The target is a CMP-N-acetylneuraminate-poly-alpha-2,8-sialyltransferase-like protein from Branchiostoma, or possibly one domain of it: MRERILKFYNPETNLSLTQSSLRIGQRLEYEFGGKSFNVTEDFLKLIPKESPLKDRHFNTCAVVGNSGILLNSSCGQEIDSMDFVIRCNLPQIEGYEKDVGSKANLTTMNPSIVKRNFGQWHNKTTDDYDRLLRRLKQIGDQILYVPAFTTPREEKNVRVITQILLEHKLPIRATFPPARIKMNSLIKSIWTKAGFKMLALRPSTGAHMYTLAATICDQVHMYGFYPFSEDKRGRALSYHYYDTKKMIGKKTHNMPEEFRAFQQLHVRGALVLHIEPCH

The starting design is a 66-residue minibinder: MSEKLKALLAALKEQTKLYKELVAEWKDLKRRGAPQAEQNDVEYMANDTDTDIMQVQPDIKEELAK

Computed backbone of the complex, before any changes:
């Protein structure tokens, strides 16, 4: 699987924009929607000189999803034993360390999280801005992976993230996948060529992060990727281990095909899929 | 018809139906003055569904051109 991915995906150039690849006023085409993003001076200031994963290689990596299957799993110590830990979409860690660990080296953030979870950030009578800032401060000096160029809808949220990172001088290593890579289309193509049925809908964050991890890690462990509303014993599962949101049909429809692909990759030895308690 | 084209057409049909349902739910929540967080969740799901429609349509056109 690693060799198949490396034919099309370069972890050095596909993970992150770099300053040498950009100029102020450059227009970056969104993957969908036919419009472009304007590179401002403020945005360029956040872009690293080189990829934070340049020349990096790890023996063991954990990619940690958010499924309620992690509740009462006691996987935290095992996850924290990995050399590099990837977490998806700004998950809550505090209070769940026994089950999910506390270590994180890369955390993803879909830009839509700004509107969805902190939608009144511009309204000073709410605490949404302070909650967003506190969550970003908790990232520390991790890599923050922000897929900024999916649709024009993302732009407002990307600019809020940019503003907070600059204004508060946060030590976060923000990384933005290059717009020209068209990351959703690329991941679908790679997985389709590997024989998986991922043709109709966009790949999840989990599929994106496995694809990255496979290029920089000898062994990839997948935790918290379980798309069903009940475990094997009939116990009801929340959508996220850290909230009470119910699973919805749209999100579970995509995830069952990806889960089957992860199971096949596990059987082939390309990853280790964890769906049982760690004890 | 190819298995790929069948899957794409089924996805377009399903996503179009879901989008209409989510937009109707969002409008109803807004009319009723439901909590802003609930309105934002449904708006997000509608927007995410619309993005999948944007992605599937050109894939269908490409498949039909073969």
């Amino acid at each position: 699987m690693r060799e198949r991915i490396l034919k099309f995906y370069n972890p050095e150039t596909n993970l992150s924009l770099t300053q040498s690849s950009l100029r102020i006023g450059q227009r970056l085409e969104y993957e969908f929607g036919g419009k472009s993003f304007n590179v401002t001076e403020d945005f360029l200031k956040l872009i690293p000189k080189e990829s934070p994963l340049k020349d990096r290689h790890f023996n063991t990596c954990a990619v940690v999803g958010n499924s309620g299957i992690l509740l009462n799993s006691s996987c935290g110590q095992e996850i924290d034993s990995m050399d590099f830990v990837i977490r998806c979409n700004l998950p809550q860690i505090e209070g769940y360390e026994k089950d999910v660990g506390s270590k994180a080296n890369l955390t993803t953030m879909n830009p839509s999280i700004v509107k969805r979870n902190f939608g009144q950030w511009h309204n000073k009578t709410t605490d949404d801005y302070d909650r967003l800032l506190r969550r970003l401060k908790q990232i520390g000096d991790q890599i923050l992976y922000v897929p900024a160029f999916t649709t024009p809808r993302e732009e407002k949220n990307v600019r809020v993230i940019t503003q907070i990172l600059l204004e508060h001088k946060l030590p976060i290593r923000a990384t933005f996948p290059p717009a020209r890579i068209k990351m959703n289309s690329l991941i679908k193509s790679i997985w389709t060529k590997a024989g998986f049925k991922m043709l109709a809908l966009r790949p999840s964050t989990g599929a994106h992060m496995y694809t990255l991890a496979a290029t920089i890690c000898d062994q990839v462990h997948m935790y918290g990727f379980y798309p069903f509303s009940e475990d094997k014993r009939g116990r009801a599962l929340s959508y996220h281990y850290y909230d009470t949101k119910k699973m919805i049909g749209k999100k579970t429809h995509n995830m069952p095909e990806e889960f089957r692909a992860f199971q096949q990759l596990h059987v082939r030895g390309a990853l280790v899929l964890h769906i049982e308690p760690c004890h | 018809m190819s298995e790929k084209l069948k899957a794409l057409l089924a996805a377009l049909k399903e996503q179009t139906k879901l989008y209409k349902e989510l937009v109707a739910e969002w409008k109803d929540l807004k009319r009723r003055g439901a909590p802003q967080a609930e309105q934002n969740d449904v708006e997000y799901m509608a927007n995410d569904t619309d993005t999948d429609i944007m992605q599937v349509q050109p894939d269908i056109k490409e498949e039909l051109a073969k």

The site is rich in positive charge, and the binder meets it mainly with its second helix. Binder carboxylates pair with target Lys115, Arg116, Arg153, Lys188, Arg202 and Lys245, while target Phe32 and Leu201 offer nonpolar surface. All structures and outcomes here are computed, and none is measured. Each variant is compared with its parent, the best design so far.

## Asp48Ser

What does Asp48Ser do to binding?

It greatly impairs predicted binding. In the parent, binder Asp48 on helix 2 makes a salt bridge and a backbone hydrogen bond with target Arg202. With serine, no reliable complex is predicted, plausibly because a short, neutral side chain cannot replace that charge pair.

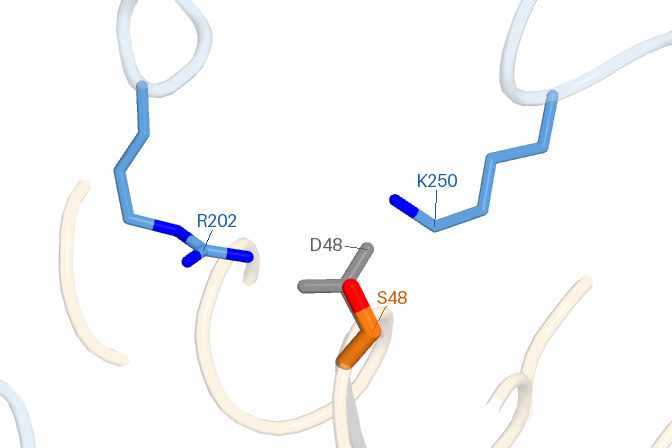
Asp48Ser laid onto the parent's pose, with the old side chain gray, the new one orange, and target Arg202 and Lys250 blue. The close-ups each come from a single predicted structure, whose polar contacts are dashed; the discussion ignores those that don't recur across predictions.

## Asp48Ser and Asp50Glu

If the binder carried Asp48Ser with Asp50Glu, would binding get stronger?

No, it is predicted to weaken. Binder Glu50 keeps the salt bridge to target Arg153. Ser48 hydrogen-bonds to target Arg202 and Thr252 but lacks the charge pair, and binder Gln15 loses its packing against target Leu201. The contacts do not explain why the setback is milder than with Asp48Ser alone.

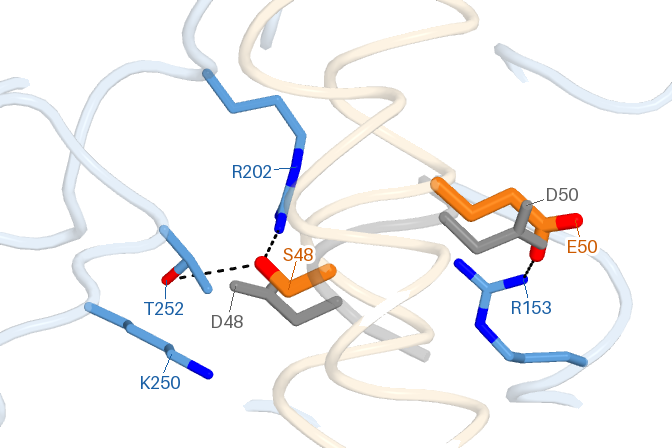
Asp48Ser and Asp50Glu with target Arg153, Arg202, Lys250 and Thr252.

## Asp41Tyr and Asp48Glu

Does a variant with Asp41Tyr and Asp48Glu lose or gain affinity?

It loses much of its predicted affinity and has no dependable pose. Tyrosine removes the charge that pairs binder Asp41 with target Arg116 and Lys245, while glutamate lengthens the side chain facing target Arg202. Either swap, or both, could be responsible.

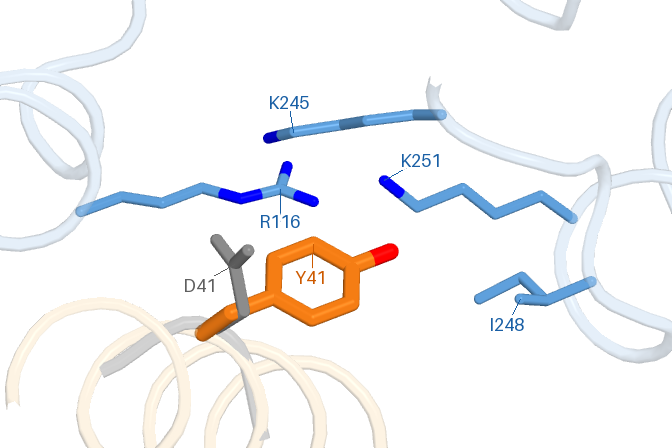
Asp41Tyr laid onto the parent's pose, near target Arg116 and Lys245.

## Asp52Asn

How does Asp52Asn affect binding?

It enhances modelled binding, and this variant becomes the parent. Binder residue 52 still rests on target Leu201, trades its salt bridge to Arg202 for a hydrogen bond, and adds another to the backbone of target Thr252. Binder Gln15 also gains one to the backbone of target Lys251. Unlike a carboxylate, an amide can donate hydrogen bonds, which may suit this loop better.

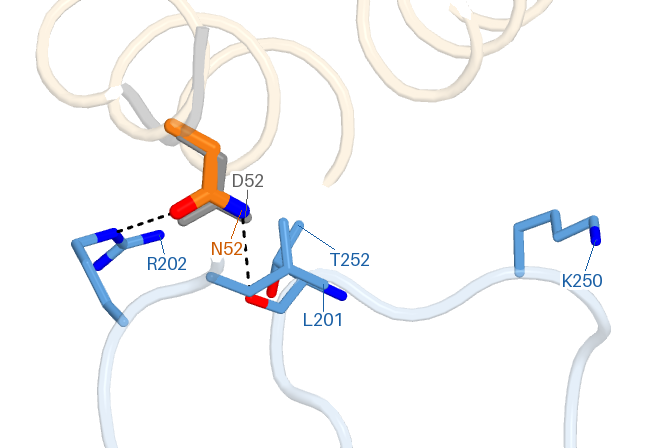
Asp52Asn with target Leu201, Arg202, Lys250 and Thr252.

## Asn47Trp and Asn52Tyr

Would Asn47Trp together with Asn52Tyr strengthen binding?

No, it is expected to weaken sharply. In the parent, binder Asn47 lies against target Arg153, and Asn52 hydrogen-bonds to target Arg202 and Thr252. The variant cannot be placed with confidence. The large rings may crowd the interface, though their effects cannot be separated.

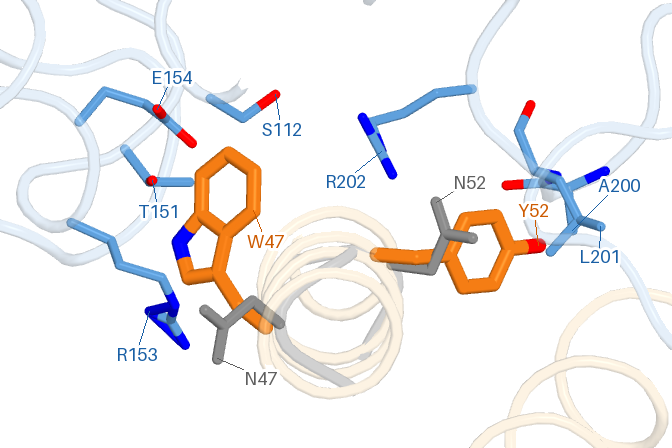
Asn47Trp and Asn52Tyr laid onto the parent's pose, near target Arg153, Leu201 and Arg202.

## Asp48Leu

Is affinity gained or lost with Asp48Leu?

Predicted affinity falls steeply. In this parent, binder Asp48 engages both Arg202 and Thr252 of the target, and with leucine no convincing complex forms. Leucine has a similar branched shape, so the missing charge and side-chain hydrogen bonding are the likely cause.

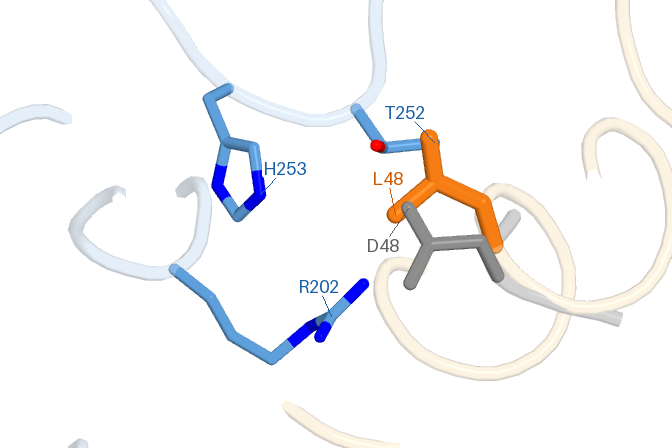
Asp48Leu laid onto the parent's pose, near target Arg202, Thr252 and His253.

## Thr51Ser

What does Thr51Ser do to binding?

It severely impairs computed binding, leaving the pose uncertain. Binder Thr51 nestles against target Thr151 and Arg202. Serine keeps the hydroxyl but drops the methyl group, which suggests that this small piece of packing matters.

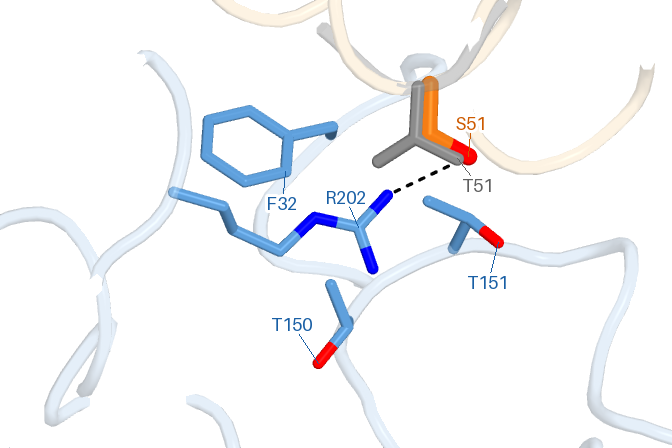
Thr51Ser with target Phe32, Thr150, Thr151 and Arg202.

## Thr49Ile

If the binder carried Thr49Ile, would it hold more tightly?

No, predicted binding stays about the same, and the swap is not kept. Binder Thr49 only grazes target Thr252, and isoleucine merely brushes Lys251 and Thr252. A salt bridge appears between binder Glu14 and target Lys251, without evident benefit.

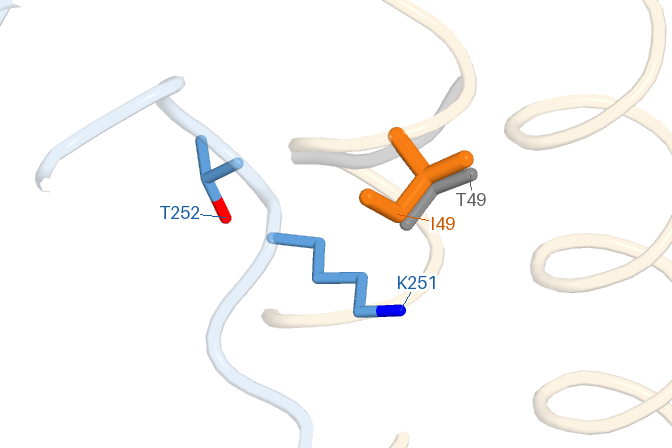
Thr49Ile with target Lys251 and Thr252.

## Asp59Trp

Does the Asp59Trp variant lose or gain affinity?

It gains predicted affinity and becomes the parent. Late in helix 2, binder Asp59 forms a salt bridge with target Lys188. Tryptophan instead lies against Lys188 and Ser185 of that target helix and hydrogen-bonds to Ser185.

On helix 1, binder Lys4 and Leu8 now meet target Met198, and binder Ala11 meets target Ala200. The added packing seems to outweigh losing both the salt bridge and a hydrogen bond from binder Asn40 to the backbone of target Lys115.

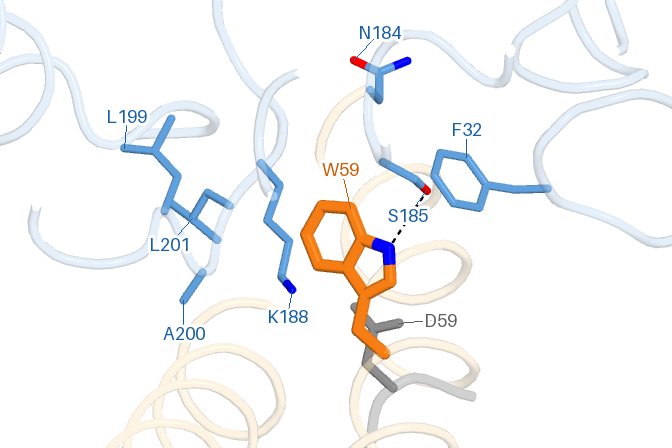
Asp59Trp with target Phe32, Ser185, Lys188 and Leu201.

## Gln15Lys

What effect does Gln15Lys have on binding?

It badly impairs modelled binding, and no trustworthy pose emerges. Binder Gln15, on helix 1, leans on target Leu201 and hydrogen-bonds to the backbone of target Lys251. Lysine may disrupt that fit while bringing positive charge to an already basic surface.

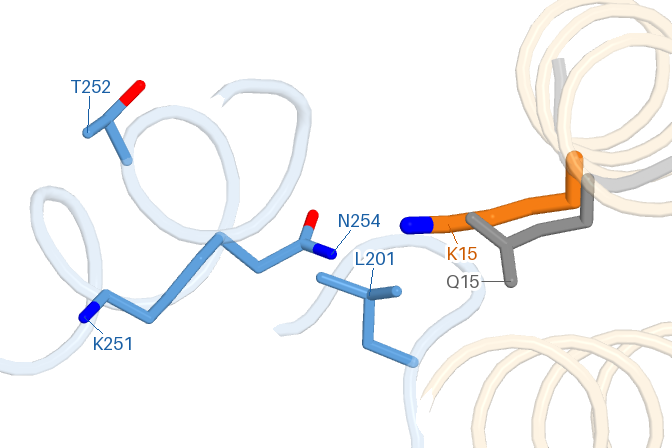
Gln15Lys with target Leu201, Lys251, Thr252 and Asn254.

## Gln15Phe and Asp48Ile

Would binding get stronger with Gln15Phe and Asp48Ile?

No, it is predicted to become far weaker, with no reliable placement. Neither nonpolar side chain can reproduce the polar links from binder Gln15 to target Lys251, or from binder Asp48 to target Arg202 and Thr252. Losing Asp48 may suffice, so the effect of Phe15 is unknown.

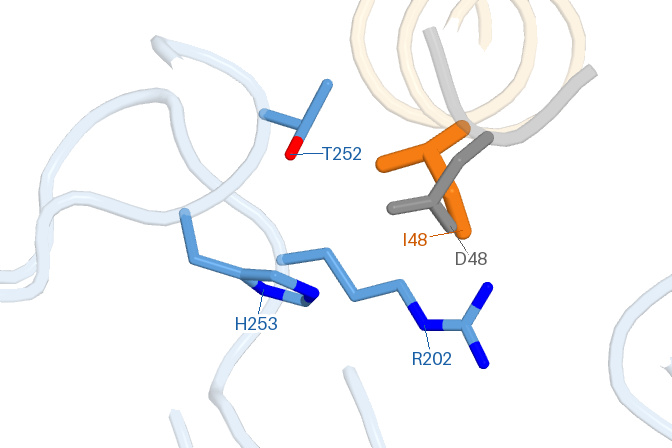
Asp48Ile with target Arg202, Thr252 and His253.

## Met45Trp and Gln55Gly

Do Met45Trp and Gln55Gly together raise or lower affinity?

They raise predicted affinity, and both are carried forward. Binder Met45 hardly reaches target Thr252, whereas Trp45 packs against Lys250 and Thr252. Gly55 gives up most of glutamine's contact with target Phe32 and Arg202, but binder Trp59 now reaches both, along with Leu201. Binder Lys4 and Leu8 leave target Met198.

Glycine may make room for Trp59 while Trp45 adds buried surface, but neither swap can be credited alone.

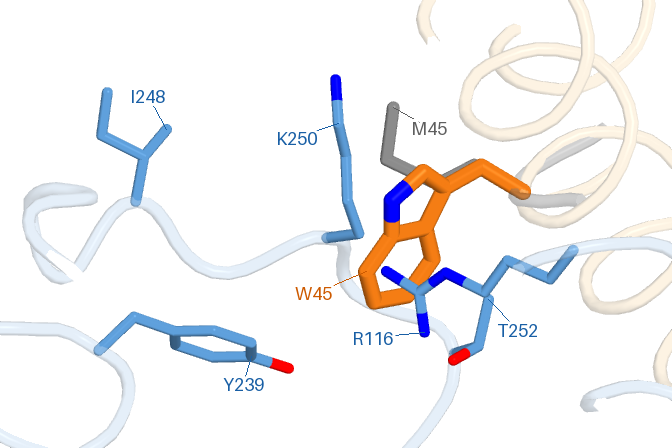
Met45Trp with target Arg116, Tyr239, Lys250 and Thr252.

## Lys4Glu

What does Lys4Glu do to binding?

It leaves computed binding essentially unchanged, so the parent stays. Binder Lys4, early in helix 1, only skims target Thr192, and glutamate makes no lasting contact. The position is probably too peripheral for charge reversal to matter.

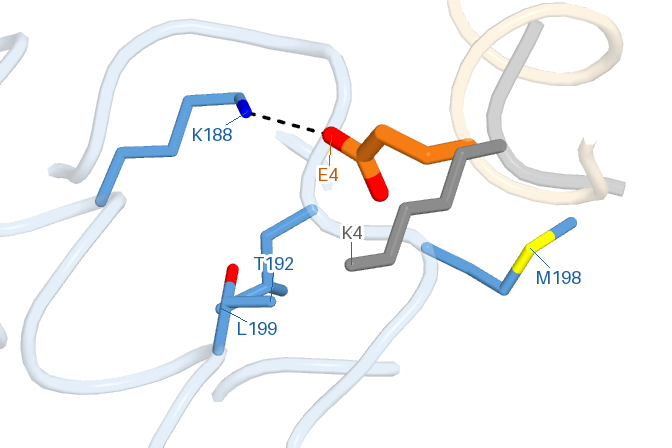
Lys4Glu with target Lys188, Thr192, Met198 and Leu199.

## Gln36Leu

If the binder carried Gln36Leu, would binding strengthen?

No, it is expected to stay about the same, and the swap is not kept. On binder helix 2, glutamine and leucine both rest against target Gln120, a contact that apparently needs no amide on the binder's side.

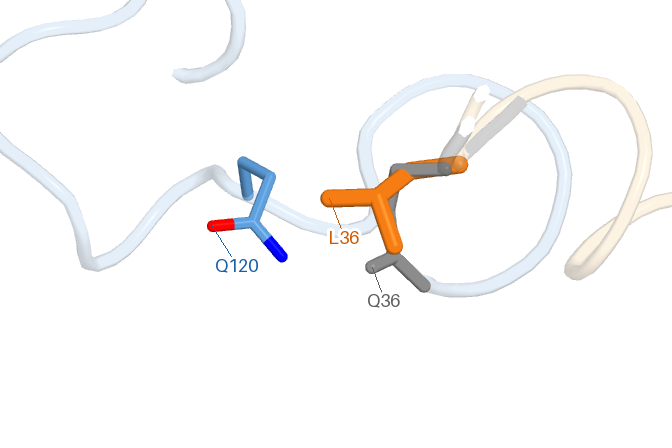
Gln36Leu with target Gln120.

## The resulting design

Which design comes out best?

It carries Met45Trp, Asp52Asn, Gln55Gly and Asp59Trp, and is predicted to bind far better than the start, with a confidently modelled interface: MSEKLKALLAALKEQTKLYKELVAEWKDLKRRGAPQAEQNDVEYWANDTDTNIMGVQPWIKEELAK

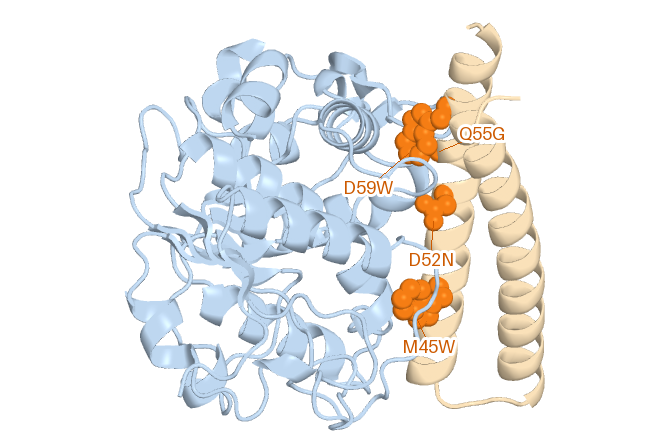
The final complex, with the target pale blue, the binder pale orange, and side chains that differ from the start as orange spheres.

What does this target want from a binder?

The predictions favor an interface centered on target Leu201, Arg202 and Thr252. There the binder supplies aspartate at 48, threonine at 51, and neutral amides at 15 and 52. Around this center, binder Asp41, Glu43 and Asp50 pair with basic target residues, though their separate contributions are untested. Tryptophan is favored at binder position 59, as is the combination of Trp45 and Gly55.

The swaps tried at binder positions 4, 36 and 49 make little difference. The predictions argue against replacing Asp48, trimming Thr51 to serine, putting lysine at 15, or placing large aromatics at 47 and 52 together. Although the site is basic, acid is not favored everywhere: at 52 and 59, hydrogen bonds and packing are predicted to serve better than a salt bridge.